# Editing an antibody against a Streptomyces reductase

Our target was a protein of the nitroreductase/quinone reductase family from an unclassified Streptomyces, and the sequence may cover just one domain. The site lay on a set of strands and loops, with a helix at one edge. The binder was an antibody Fv. All structures and binding outcomes here were computed, and none was measured in an experiment.

The target sequence: MTSSIEEIITRFRANGGEVGGPFAGKHILLLHTVGRRSGQPLVNPLLYLTEGEALVVAGVNGGAEHDPQWVADLVAAGRATVELPDRQVVVRPYVLRGGDEYDRLYVRLLEYWSDLRAYSARAPRTIPIIKLERLAPAGCRVA

The starting antibody: VH: QVQLTESGPGLVAPSQSLSITCTVSGFSLTKYPIHWVRQPPGKGLEWLVVIYHGGDSNYNSALKSRLSISKDNSKSQVFLKMNSLQTDDTAMYYCARGITMDYWGQGTTLTVSS VL: DIELTQSPATLSVTPGDSVSLSCRASQSVGSILHWYQQKSHESPRLLIKYASTLESGIPSRFSGSGSGTDFTLSINSVETEDFGMYFCQQWLNEYATFGGGTKLEIK

In silico complex, binder last:
Amino acid sequence: MTSSIEEIITRFRANGGEVGGPFAGKHILLLHTVGRRSGQPLVNPLLYLTEGEALVVAGVNGGAEHDPQWVADLVAAGRATVELPDRQVVVRPYVLRGGDEYDRLYVRLLEYWSDLRAYSARAPRTIPIIKLERLAPAGCRVA
Amino acid sequence: QVQLTESGPGLVAPSQSLSITCTVSGFSLTKYPIHWVRQPPGKGLEWLVVIYHGGDSNYNSALKSRLSISKDNSKSQVFLKMNSLQTDDTAMYYCARGITMDYWGQGTTLTVSS
Amino acid sequence: DIELTQSPATLSVTPGDSVSLSCRASQSVGSILHWYQQKSHESPRLLIKYASTLESGIPSRFSGSGSGTDFTLSINSVETEDFGMYFCQQWLNEYATFGGGTKLEIK
């Protein structure tokens, strides 16, 4: 039900990014996208890990045949806003579907979230990994 | 209960420096960003700077050469320093908590006058 | 910098009137826009967060709408306690700006 996504968003915003339940101890971000078909703003709670300044997420979609819609929406937009527990950043997506960097990040994600193994086995596709690279903050000229 | 309280010198001569302190209670500086915002008499709100829970910061670009922010988590205090004060820096100075600025202090008035 | 333009600058109304205040952003801020009330000699108070979410303790006659660049704060049946200044604020990409404000005053 859509109420579980709304609940996650509400908990995230009220509790400094902590959403509890099956996500206890996990890092969650809120990815803001615009639906390609609907034109409507959407908010997508995602598990992530950090690599340098980049945020790393995966388009798991429960191991379904197709990527989640937010992947295509994000690529079409070329940038998006991400809510983190303490700030809101603008990111540029880089989608990985194979190769050495993909393999390395997949291992990191699997160590972080072991359920990824079962979803990858179920999916009739390569689960995309998306690097969300932060753009510099506006007005960034720190003394 | 969440509370922020600003304290500062009140009156400062031109060319001198401002040091003001935001003392917080009811929450931890290790979990919330703190903003400084000023309001000249009869005018609107001007954002100055944010300091994040981890100590990194981002400044208003027009003022960044004159501003410095720091904090002491154990004392629950945030410190704002502004150099080279001029009369148009006269304003009410507020600190505010969090992503949504959901709590504000009562403000401290700075008058820059000779 | 993202500029926020509020209109009108002043809005004179009689208690019981319903009003709308406009905030326009120079570029899209999505839904990440917040509204504040400031009464005379007081600190700002958060009213609406994330364009449309009412802050706890704020009367339901206040509502917010909009996304992207155009946002509206609505007050259904203005009460005497509602007179004062109203500001919009965005904090996209770690740099905050406020609108110039709308003064709501008694006619």
């Amino acid at each position: 039900m859509t109420s579980s996504i709304e609940e996650i968003i509400t908990r995230f915003r009220a509790n400094g990014g902590e959403v509890g339940g099956p996500f206890a101890g996990k890092h969650i971000l809120l990815l803001h996208t615009v639906g390609r078909r609907s034109g409507q703003p959407l908010v997508n709670p995602l598990l992530y890990l950090t690599e340098g300044e980049a945020l790393v997420v995966a388009g798991v979609n429960g191991g379904a045949e197709h990527d989640p819609q937010w992947v295509a929406d994000l690529v079409a937009a070329g940038r998006a806003t991400v809510e983190l527990p303490d700030r809101q950043v603008v990111v540029r997506p880089y989608v990985l579907r194979g190769g050495d960097e993909y393999d390395r990040l997949y291992v990191r994600l699997l160590e972080y979230w072991s359920d990824l193994r079962a979803y990858s086995a179920r999916a009739p596709r390569t689960i995309p990994i998306i690097k969300l690279e932060r753009l510099a903050p506006a007005g960034c000229r720190v003394a | 209960q969440v509370q922020l309280t600003e304290s500062g010198p009140g009156l400062v001569a031109p060319s001198q420096s401002l040091s003001i302190t935001c003392t917080v209670s009811g929450f931890s500086l290790t979990k919330y960003p703190i903003h400084w915002v000023r309001q000249p008499p009869g005018k609107g709100l001007e954002w100055l700077v944010v300091i994040y829970h981890g100590g990194d910061s981002n400044y208003n670009s027009a003022l960044k050469s004159r501003l410095s922010i720091s904090k002491d988590n154990s004392k629950s205090q945030v410190f704002l320093k502004m150099n080279s004060l001029q009369t148009d820096d006269t304003a009410m100075y507020y600190c505010a908590r969090g992503i949504t600025m959901d709590y504000w202090g009562q403000g401290t008035t700075l008058t820059v006058s000779s | 910098d993202i500029e926020l333009t509020q209109s009108p600058a002043t809005l004179s109304v009689t208690p019981g009137d319903s009003v709308s205040l406009s905030c326009r952003a120079s570029q899209s801020v999505g839904s990440i826009l917040h509204w504040y009330q400031q009464k005379s000699h007081e600190s700002p108070r958060l009213l609406i967060k994330y364009a449309s979410t009412l802050e706890s303790g704020i009367p339901s006659r206040f509502s917010g709408s909009g996304s992207g660049t155009d946002f509206t704060l609505s007050i259904n049946s203005v009460e005497t306690e509602d007179f004062g200044m109203y500001f919009c604020q965005q904090w996209l990409n770690e740099y905050a700006t406020f609108g110039g404000g709308t003064k709501l005053e008694i006619k």

Numbering runs sequentially along each chain, and antibody residues carry a chain label. At the start, light-chain N93 and E94 hydrogen-bonded to the backbone of target Q88. Light-chain E94 also formed salt bridges with target R87 and R134, while heavy-chain Y52 and D56 met that same R87. Each candidate was compared with the best design up to that point, which we'll call the parent.

## 1. Heavy-chain Y52R

Engineered into the parent, heavy-chain Y52R greatly loosened predicted binding. The tyrosine, in CDR-H2, had rested against target R87. Arginine reached the backbone of target D86, but it also brought a positive charge close to R87, and the pose shifted. Repulsion probably contributed, and we kept the starting antibody.

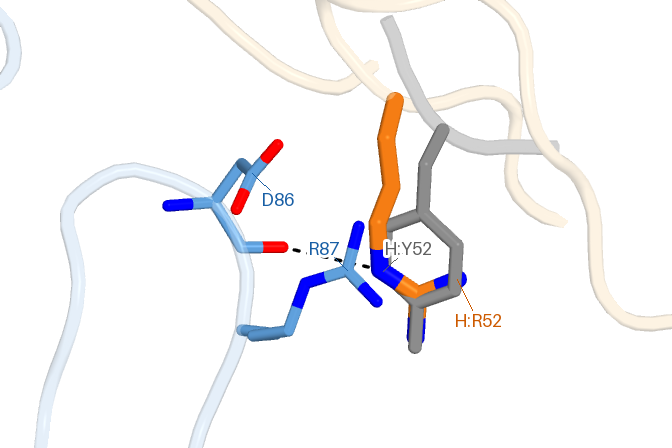
Heavy-chain Y52R beside target D86 and R87, with the old side chain in gray, the new one in orange and target residues in blue. Each close-up shows one of several predicted models, with close polar atoms joined by dashes; the text goes by what most predictions agree on, which may be fewer bonds.

## 2. Light-chain S31D

When light-chain S31D was introduced, predicted binding improved. The serine, in CDR-L1, had only grazed target H32. Aspartate formed a salt bridge with R13 on the target's helix, which apparently outweighed sitting near the acidic target E83. This candidate became the parent.

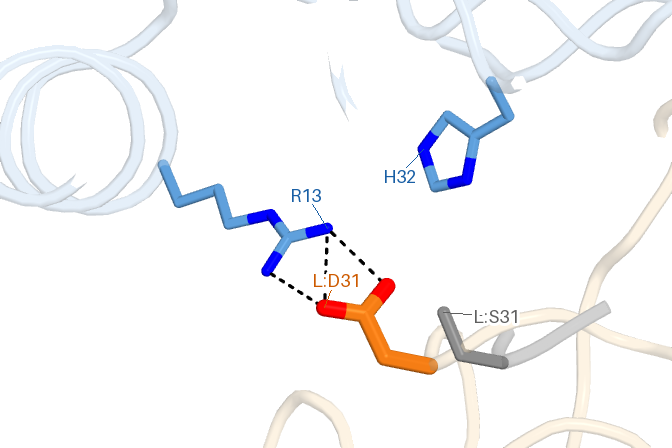
Light-chain S31D with target R13 and H32.

## 3. Heavy-chain Y52Q/D56Y

Heavy-chain Y52Q/D56Y made the antibody a far worse binder in the prediction. The pair removed both a ring that lay against target R87 and an acid that paired with it. No reliable pose emerged, so we couldn't read new contacts or divide the blame. The parent stayed.

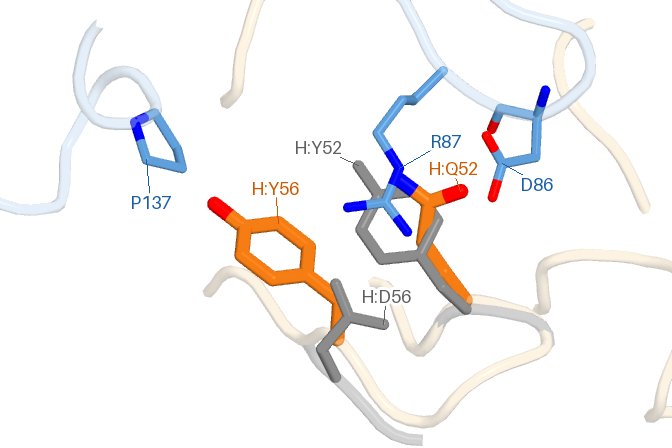
Heavy-chain Y52Q/D56Y laid onto the parent's pose, near target D86, R87 and P137.

## 4. Light-chain G30L/I32F

Built into the parent, light-chain G30L/I32F tightened predicted binding. The glycine had made no lasting contact, whereas leucine settled against target H32 and T81. Phenylalanine kept the isoleucine's contacts with target H32, E83 and Q88 and added T81. The larger side chains seemed to cover this strand surface more fully, though this candidate alone couldn't separate their contributions. We carried both forward.

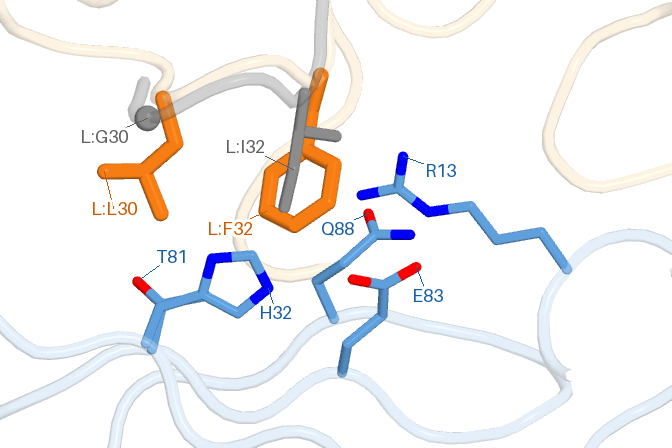
Light-chain G30L/I32F with target R13, H32, T81, E83 and Q88.

## 5. Light-chain F32H/N93L

With light-chain F32H/N93L introduced, predicted binding was severely weakened. The phenylalanine had covered the patch around target T81. The asparagine, in CDR-L3, had hydrogen-bonded to the target backbone at V90 and A136, something a leucine side chain cannot do. Either loss could have mattered, but the complex was too uncertain to inspect. We dropped both edits.

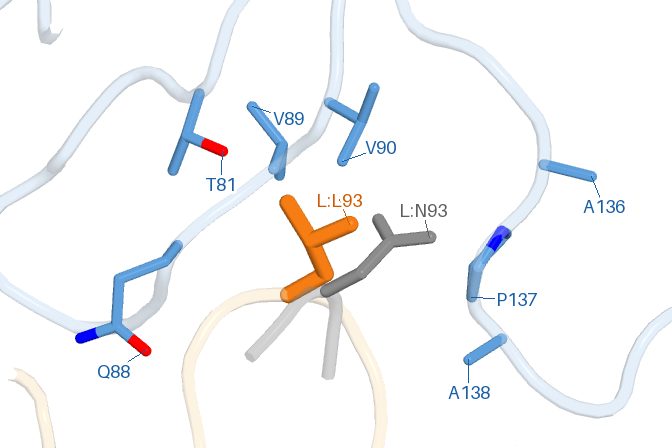
Light-chain N93L laid onto the parent's pose, near target Q88, V90, A136 and P137.

## 6. Heavy-chain P33V and light-chain E94L

The edits P33V/E94L, heavy-chain and light-chain respectively, left the antibody predicted to bind far worse. The proline had only brushed target D86, while the glutamate had bridged target R87 and R134. Losing that charge is the likelier cause, although the edits weren't tested apart and no dependable pose was found. The parent stood.

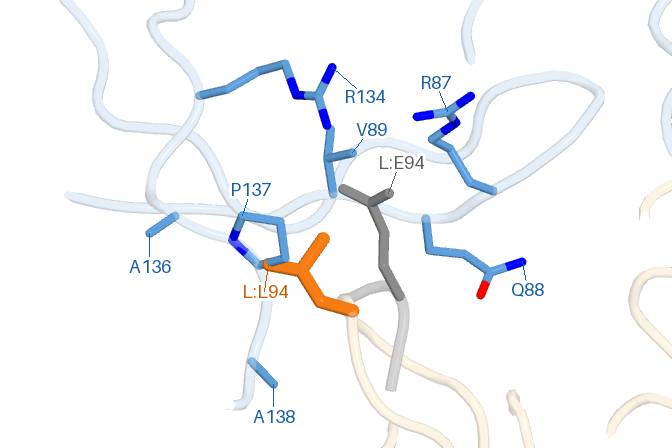
Light-chain E94L laid onto the parent's pose, near target R87, V89, R134 and P137.

## 7. Heavy-chain Y52F

Engineered into the parent, heavy-chain Y52F loosened predicted binding. Tyrosine had lain against target D86 and R87, and phenylalanine kept only R87. Nearby, heavy-chain N58 lost its hydrogen bond to the backbone of target A138. The hydroxyl may have helped seat the loop on this charged surface, so the tyrosine remained.

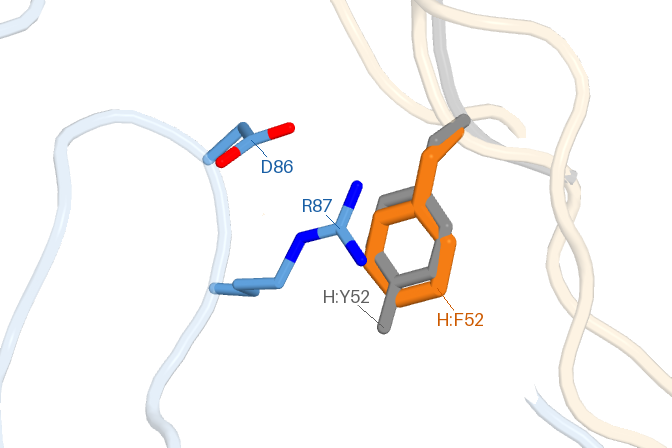
Heavy-chain Y52F with target D86 and R87.

## 8. Heavy-chain P33I and light-chain W91Y

When heavy-chain P33I and light-chain W91Y went in together, predicted binding improved. Isoleucine, like the proline before it, scarcely reached target D86. Tyrosine gave up the tryptophan's contact with target R87 and only skimmed Q88, so the local contacts didn't explain the gain.

Now look at the target's C-terminal end. Heavy-chain D56 gained a salt bridge with target R141 and a contact with A143, and heavy-chain S57 formed a backbone hydrogen bond with target V142. Perhaps the pair let CDR-H2 settle against that stretch. Both edits entered the parent.

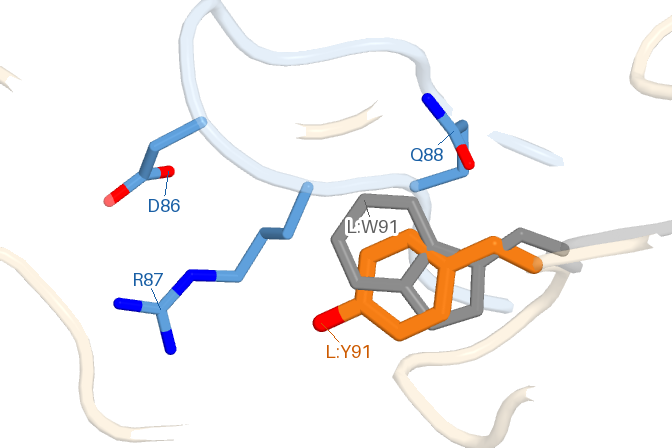
Light-chain W91Y with target D86, R87 and Q88.

## 9. Light-chain F32V

Light-chain F32V made the modelled binding far worse. Where the ring had spanned target H32, T81, E83 and Q88, valine made only glancing contact with R13 and Q88. The new heavy-chain contacts with target R141, V142 and A143 disappeared too. Valine was probably too small to support the interface, and we set it aside.

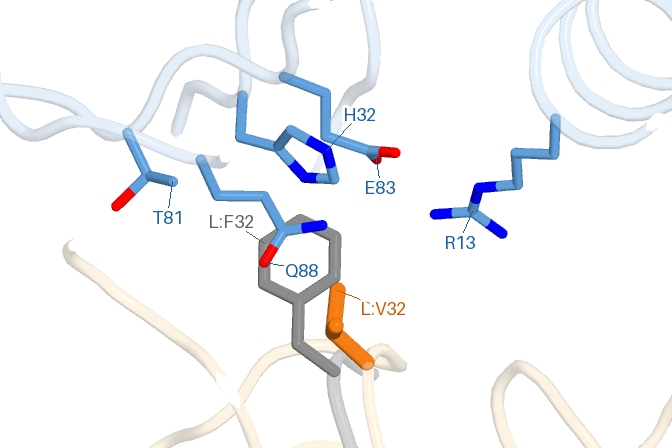
Light-chain F32V with target R13, H32, T81, E83 and Q88.

## 10. Heavy-chain Y52D/D56W

Added to the parent, heavy-chain Y52D/D56W loosened predicted binding. The new aspartate traded the tyrosine's packing for a salt bridge with target R87. Tryptophan, however, gave up the old aspartate's bridges to target R87 and R141 for faint contacts, and the backbone bond to target V142 went as well. The relocated acid apparently couldn't cover those losses, so the parent stayed.

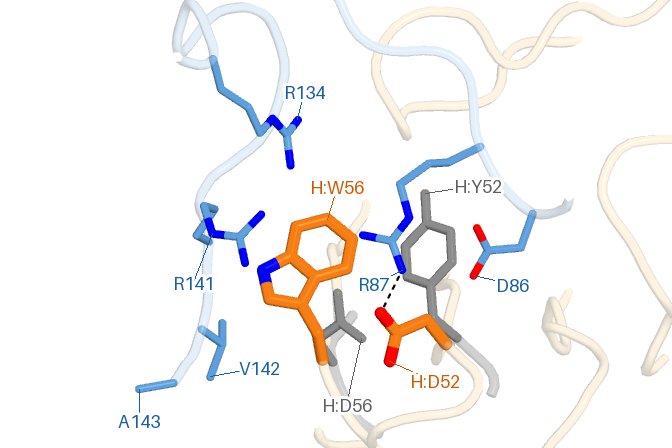
Heavy-chain Y52D/D56W with target D86, R87, R134, R141, V142 and A143.

## 11. Heavy-chain I33H/S57W

When heavy-chain I33H/S57W was introduced, predicted binding weakened. Histidine made fuller contact with target D86 than isoleucine had. But tryptophan lost the serine's backbone bond to target V142 and found no stable partner, while heavy-chain N58 let go of target G139 and C140. Its bulk may have disturbed the backbone pairing, though it wasn't tested alone. Neither edit was kept.

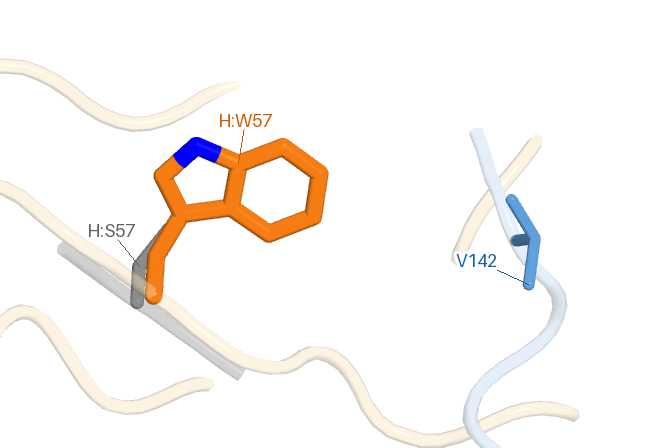
Heavy-chain S57W with target V142.

## 12. Light-chain F32I

Light-chain F32I made the antibody bind worse, according to the prediction. Isoleucine held on to target E83 and Q88 but lost H32 and T81, and light-chain E94 lost a salt bridge with target R141. This reversal isolated part of candidate 4 and suggested that phenylalanine contributed in its own right. With valine faring worse still, reach seemed to matter, and the ring stayed.

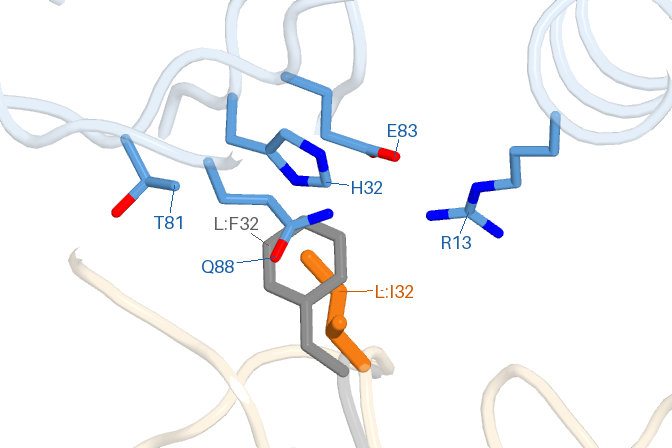
Light-chain F32I with target R13, H32, T81, E83 and Q88.

## 13. Heavy-chain D56E and light-chain F32I

Engineered in together, heavy-chain D56E and light-chain F32I loosened predicted binding. Glutamate kept the aspartate's salt bridge to target R87 and its contact with A143, but missed R141. Isoleucine again fell short of target H32 and T81. Since that edit had been unfavorable alone, we could say only that the longer acid didn't rescue it. The parent was unchanged.

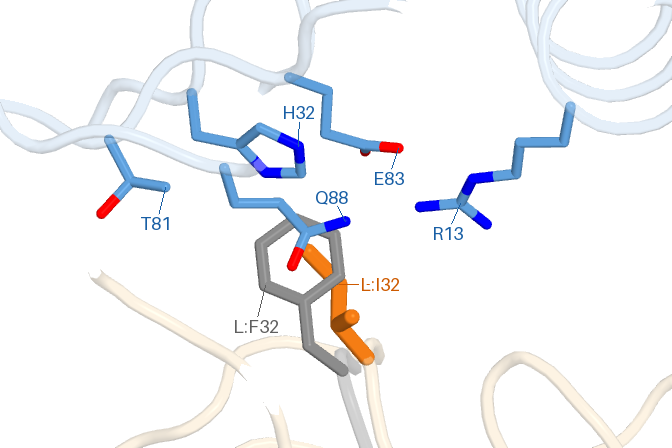
Light-chain F32I, from the paired edit, with target R13, H32, T81, E83 and Q88.

## 14. Heavy-chain Y59F and light-chain Y91D

When heavy-chain Y59F and light-chain Y91D were introduced, predicted binding fell sharply. The heavy-chain tyrosine had leaned on target V142 and shared a backbone bond with C140, both of which phenylalanine could in principle retain. The light-chain tyrosine had hardly met target Q88, but swapping its ring for a charge may have unsettled CDR-L3. Without a trustworthy pose that remained a guess, and we kept neither edit.

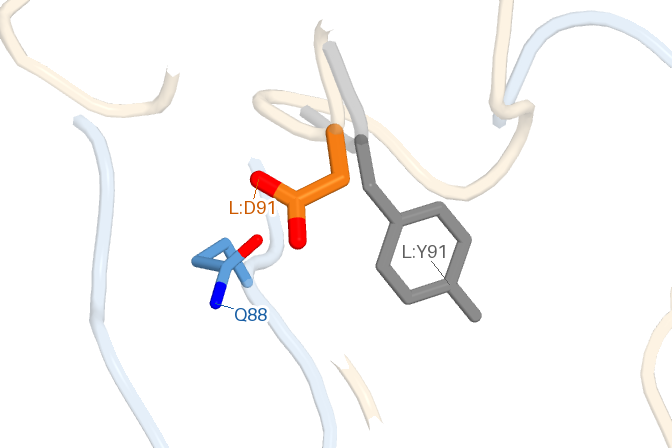
Light-chain Y91D laid onto the parent's pose, near target Q88.

## 15. Heavy-chain D56W

Heavy-chain D56W on its own made predicted binding far worse. The salt bridges to target R87 and R141 vanished, and tryptophan merely brushed target P137. Neighboring backbone bonds to target C140 and V142 were lost too. Recall that candidate 10 suffered less with this same tryptophan, plausibly because its heavy-chain D52 still offered target R87 an acid. The aspartate stayed.

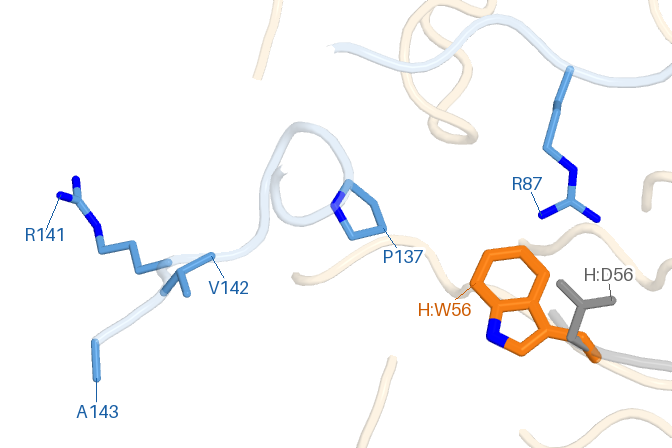
Heavy-chain D56W with target R87, P137, R141, V142 and A143.

## 16. Light-chain F32Y/Y50K

Placed in the parent, light-chain F32Y/Y50K loosened predicted binding. The new tyrosine kept target T81 and Q88 but lost H32 and E83. In CDR-L2, lysine replaced a ring resting on target R13 with a like charge, and the salt bridge from light-chain D31 to that arginine broke. Repulsion was a plausible cause, but the added hydroxyl may have shared the blame. We discarded both.

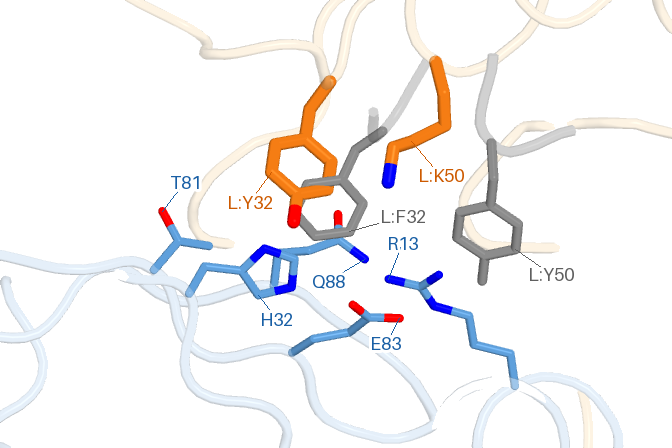
Light-chain F32Y/Y50K with target R13, H32, T81, E83 and Q88.

## 17. Heavy-chain T100P and light-chain Y95R

When heavy-chain T100P and light-chain Y95R were introduced, predicted binding weakened. Neither threonine nor proline engaged the target consistently. Arginine hydrogen-bonded to the backbone of target A138 but lost the tyrosine's contact with G139, and heavy-chain contacts with target R141, V142 and A143 fell away. Added positive charge or a stiffened CDR-H3 could have been responsible. The parent stood.

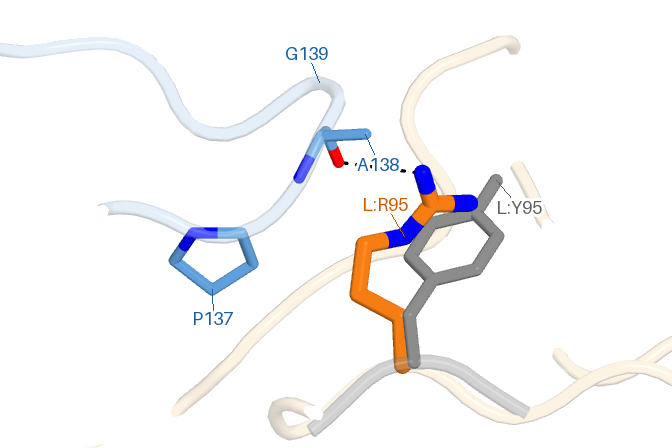
Light-chain Y95R with target P137, A138 and G139.

## What this target wanted

The best design overall was candidate 8, carrying heavy-chain P33I and light-chain G30L/S31D/I32F/W91Y. It was predicted to bind far better than the starting antibody, with a confidently modelled interface.

Its sequence: VH: QVQLTESGPGLVAPSQSLSITCTVSGFSLTKYIIHWVRQPPGKGLEWLVVIYHGGDSNYNSALKSRLSISKDNSKSQVFLKMNSLQTDDTAMYYCARGITMDYWGQGTTLTVSS VL: DIELTQSPATLSVTPGDSVSLSCRASQSVLDFLHWYQQKSHESPRLLIKYASTLESGIPSRFSGSGSGTDFTLSINSVETEDFGMYFCQQYLNEYATFGGGTKLEIK

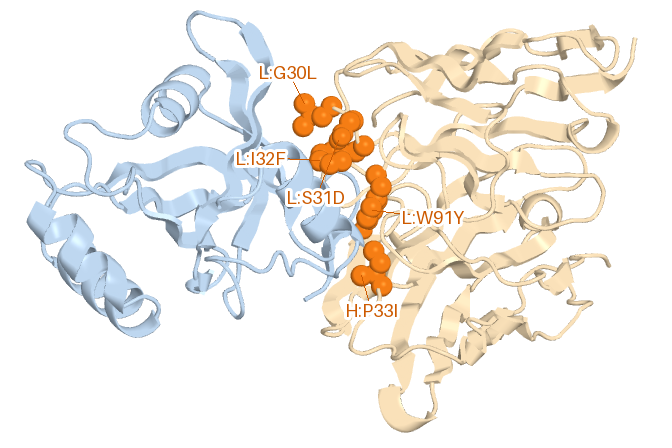
The whole final complex, with the target in pale blue, the binder in pale orange and side chains that differ from the start as orange spheres.

So what did the predictions favor? First, they favored acids facing the target's arginines: light-chain D31 at R13, heavy-chain D56 at R87 and R141, and light-chain E94 at R87, R134 and R141. The evidence was most direct for the aspartates, since the glutamate was only changed in a pair.

Second, they favored broad hydrophobic cover over target H32, T81, E83 and Q88, supplied by light-chain F32 with light-chain L30 alongside. Against target D86 and R87, they preferred tyrosine at heavy-chain 52, hydroxyl included.

Third, the best model relied on backbone hydrogen bonds, from light-chain N93 and E94 to target Q88, and from heavy-chain S57, N58 and Y59 to target C140 through V142. Those heavy-chain contacts often frayed after edits some distance away.

The predictions argued against positive charges beside target R13 or R87, smaller aliphatic side chains at light-chain 32, and tryptophan at heavy-chain 56 or, less certainly, 57. Several weaker candidates gained a salt bridge or hydrogen bond, so a new contact had to be weighed against what the rest of the interface lost.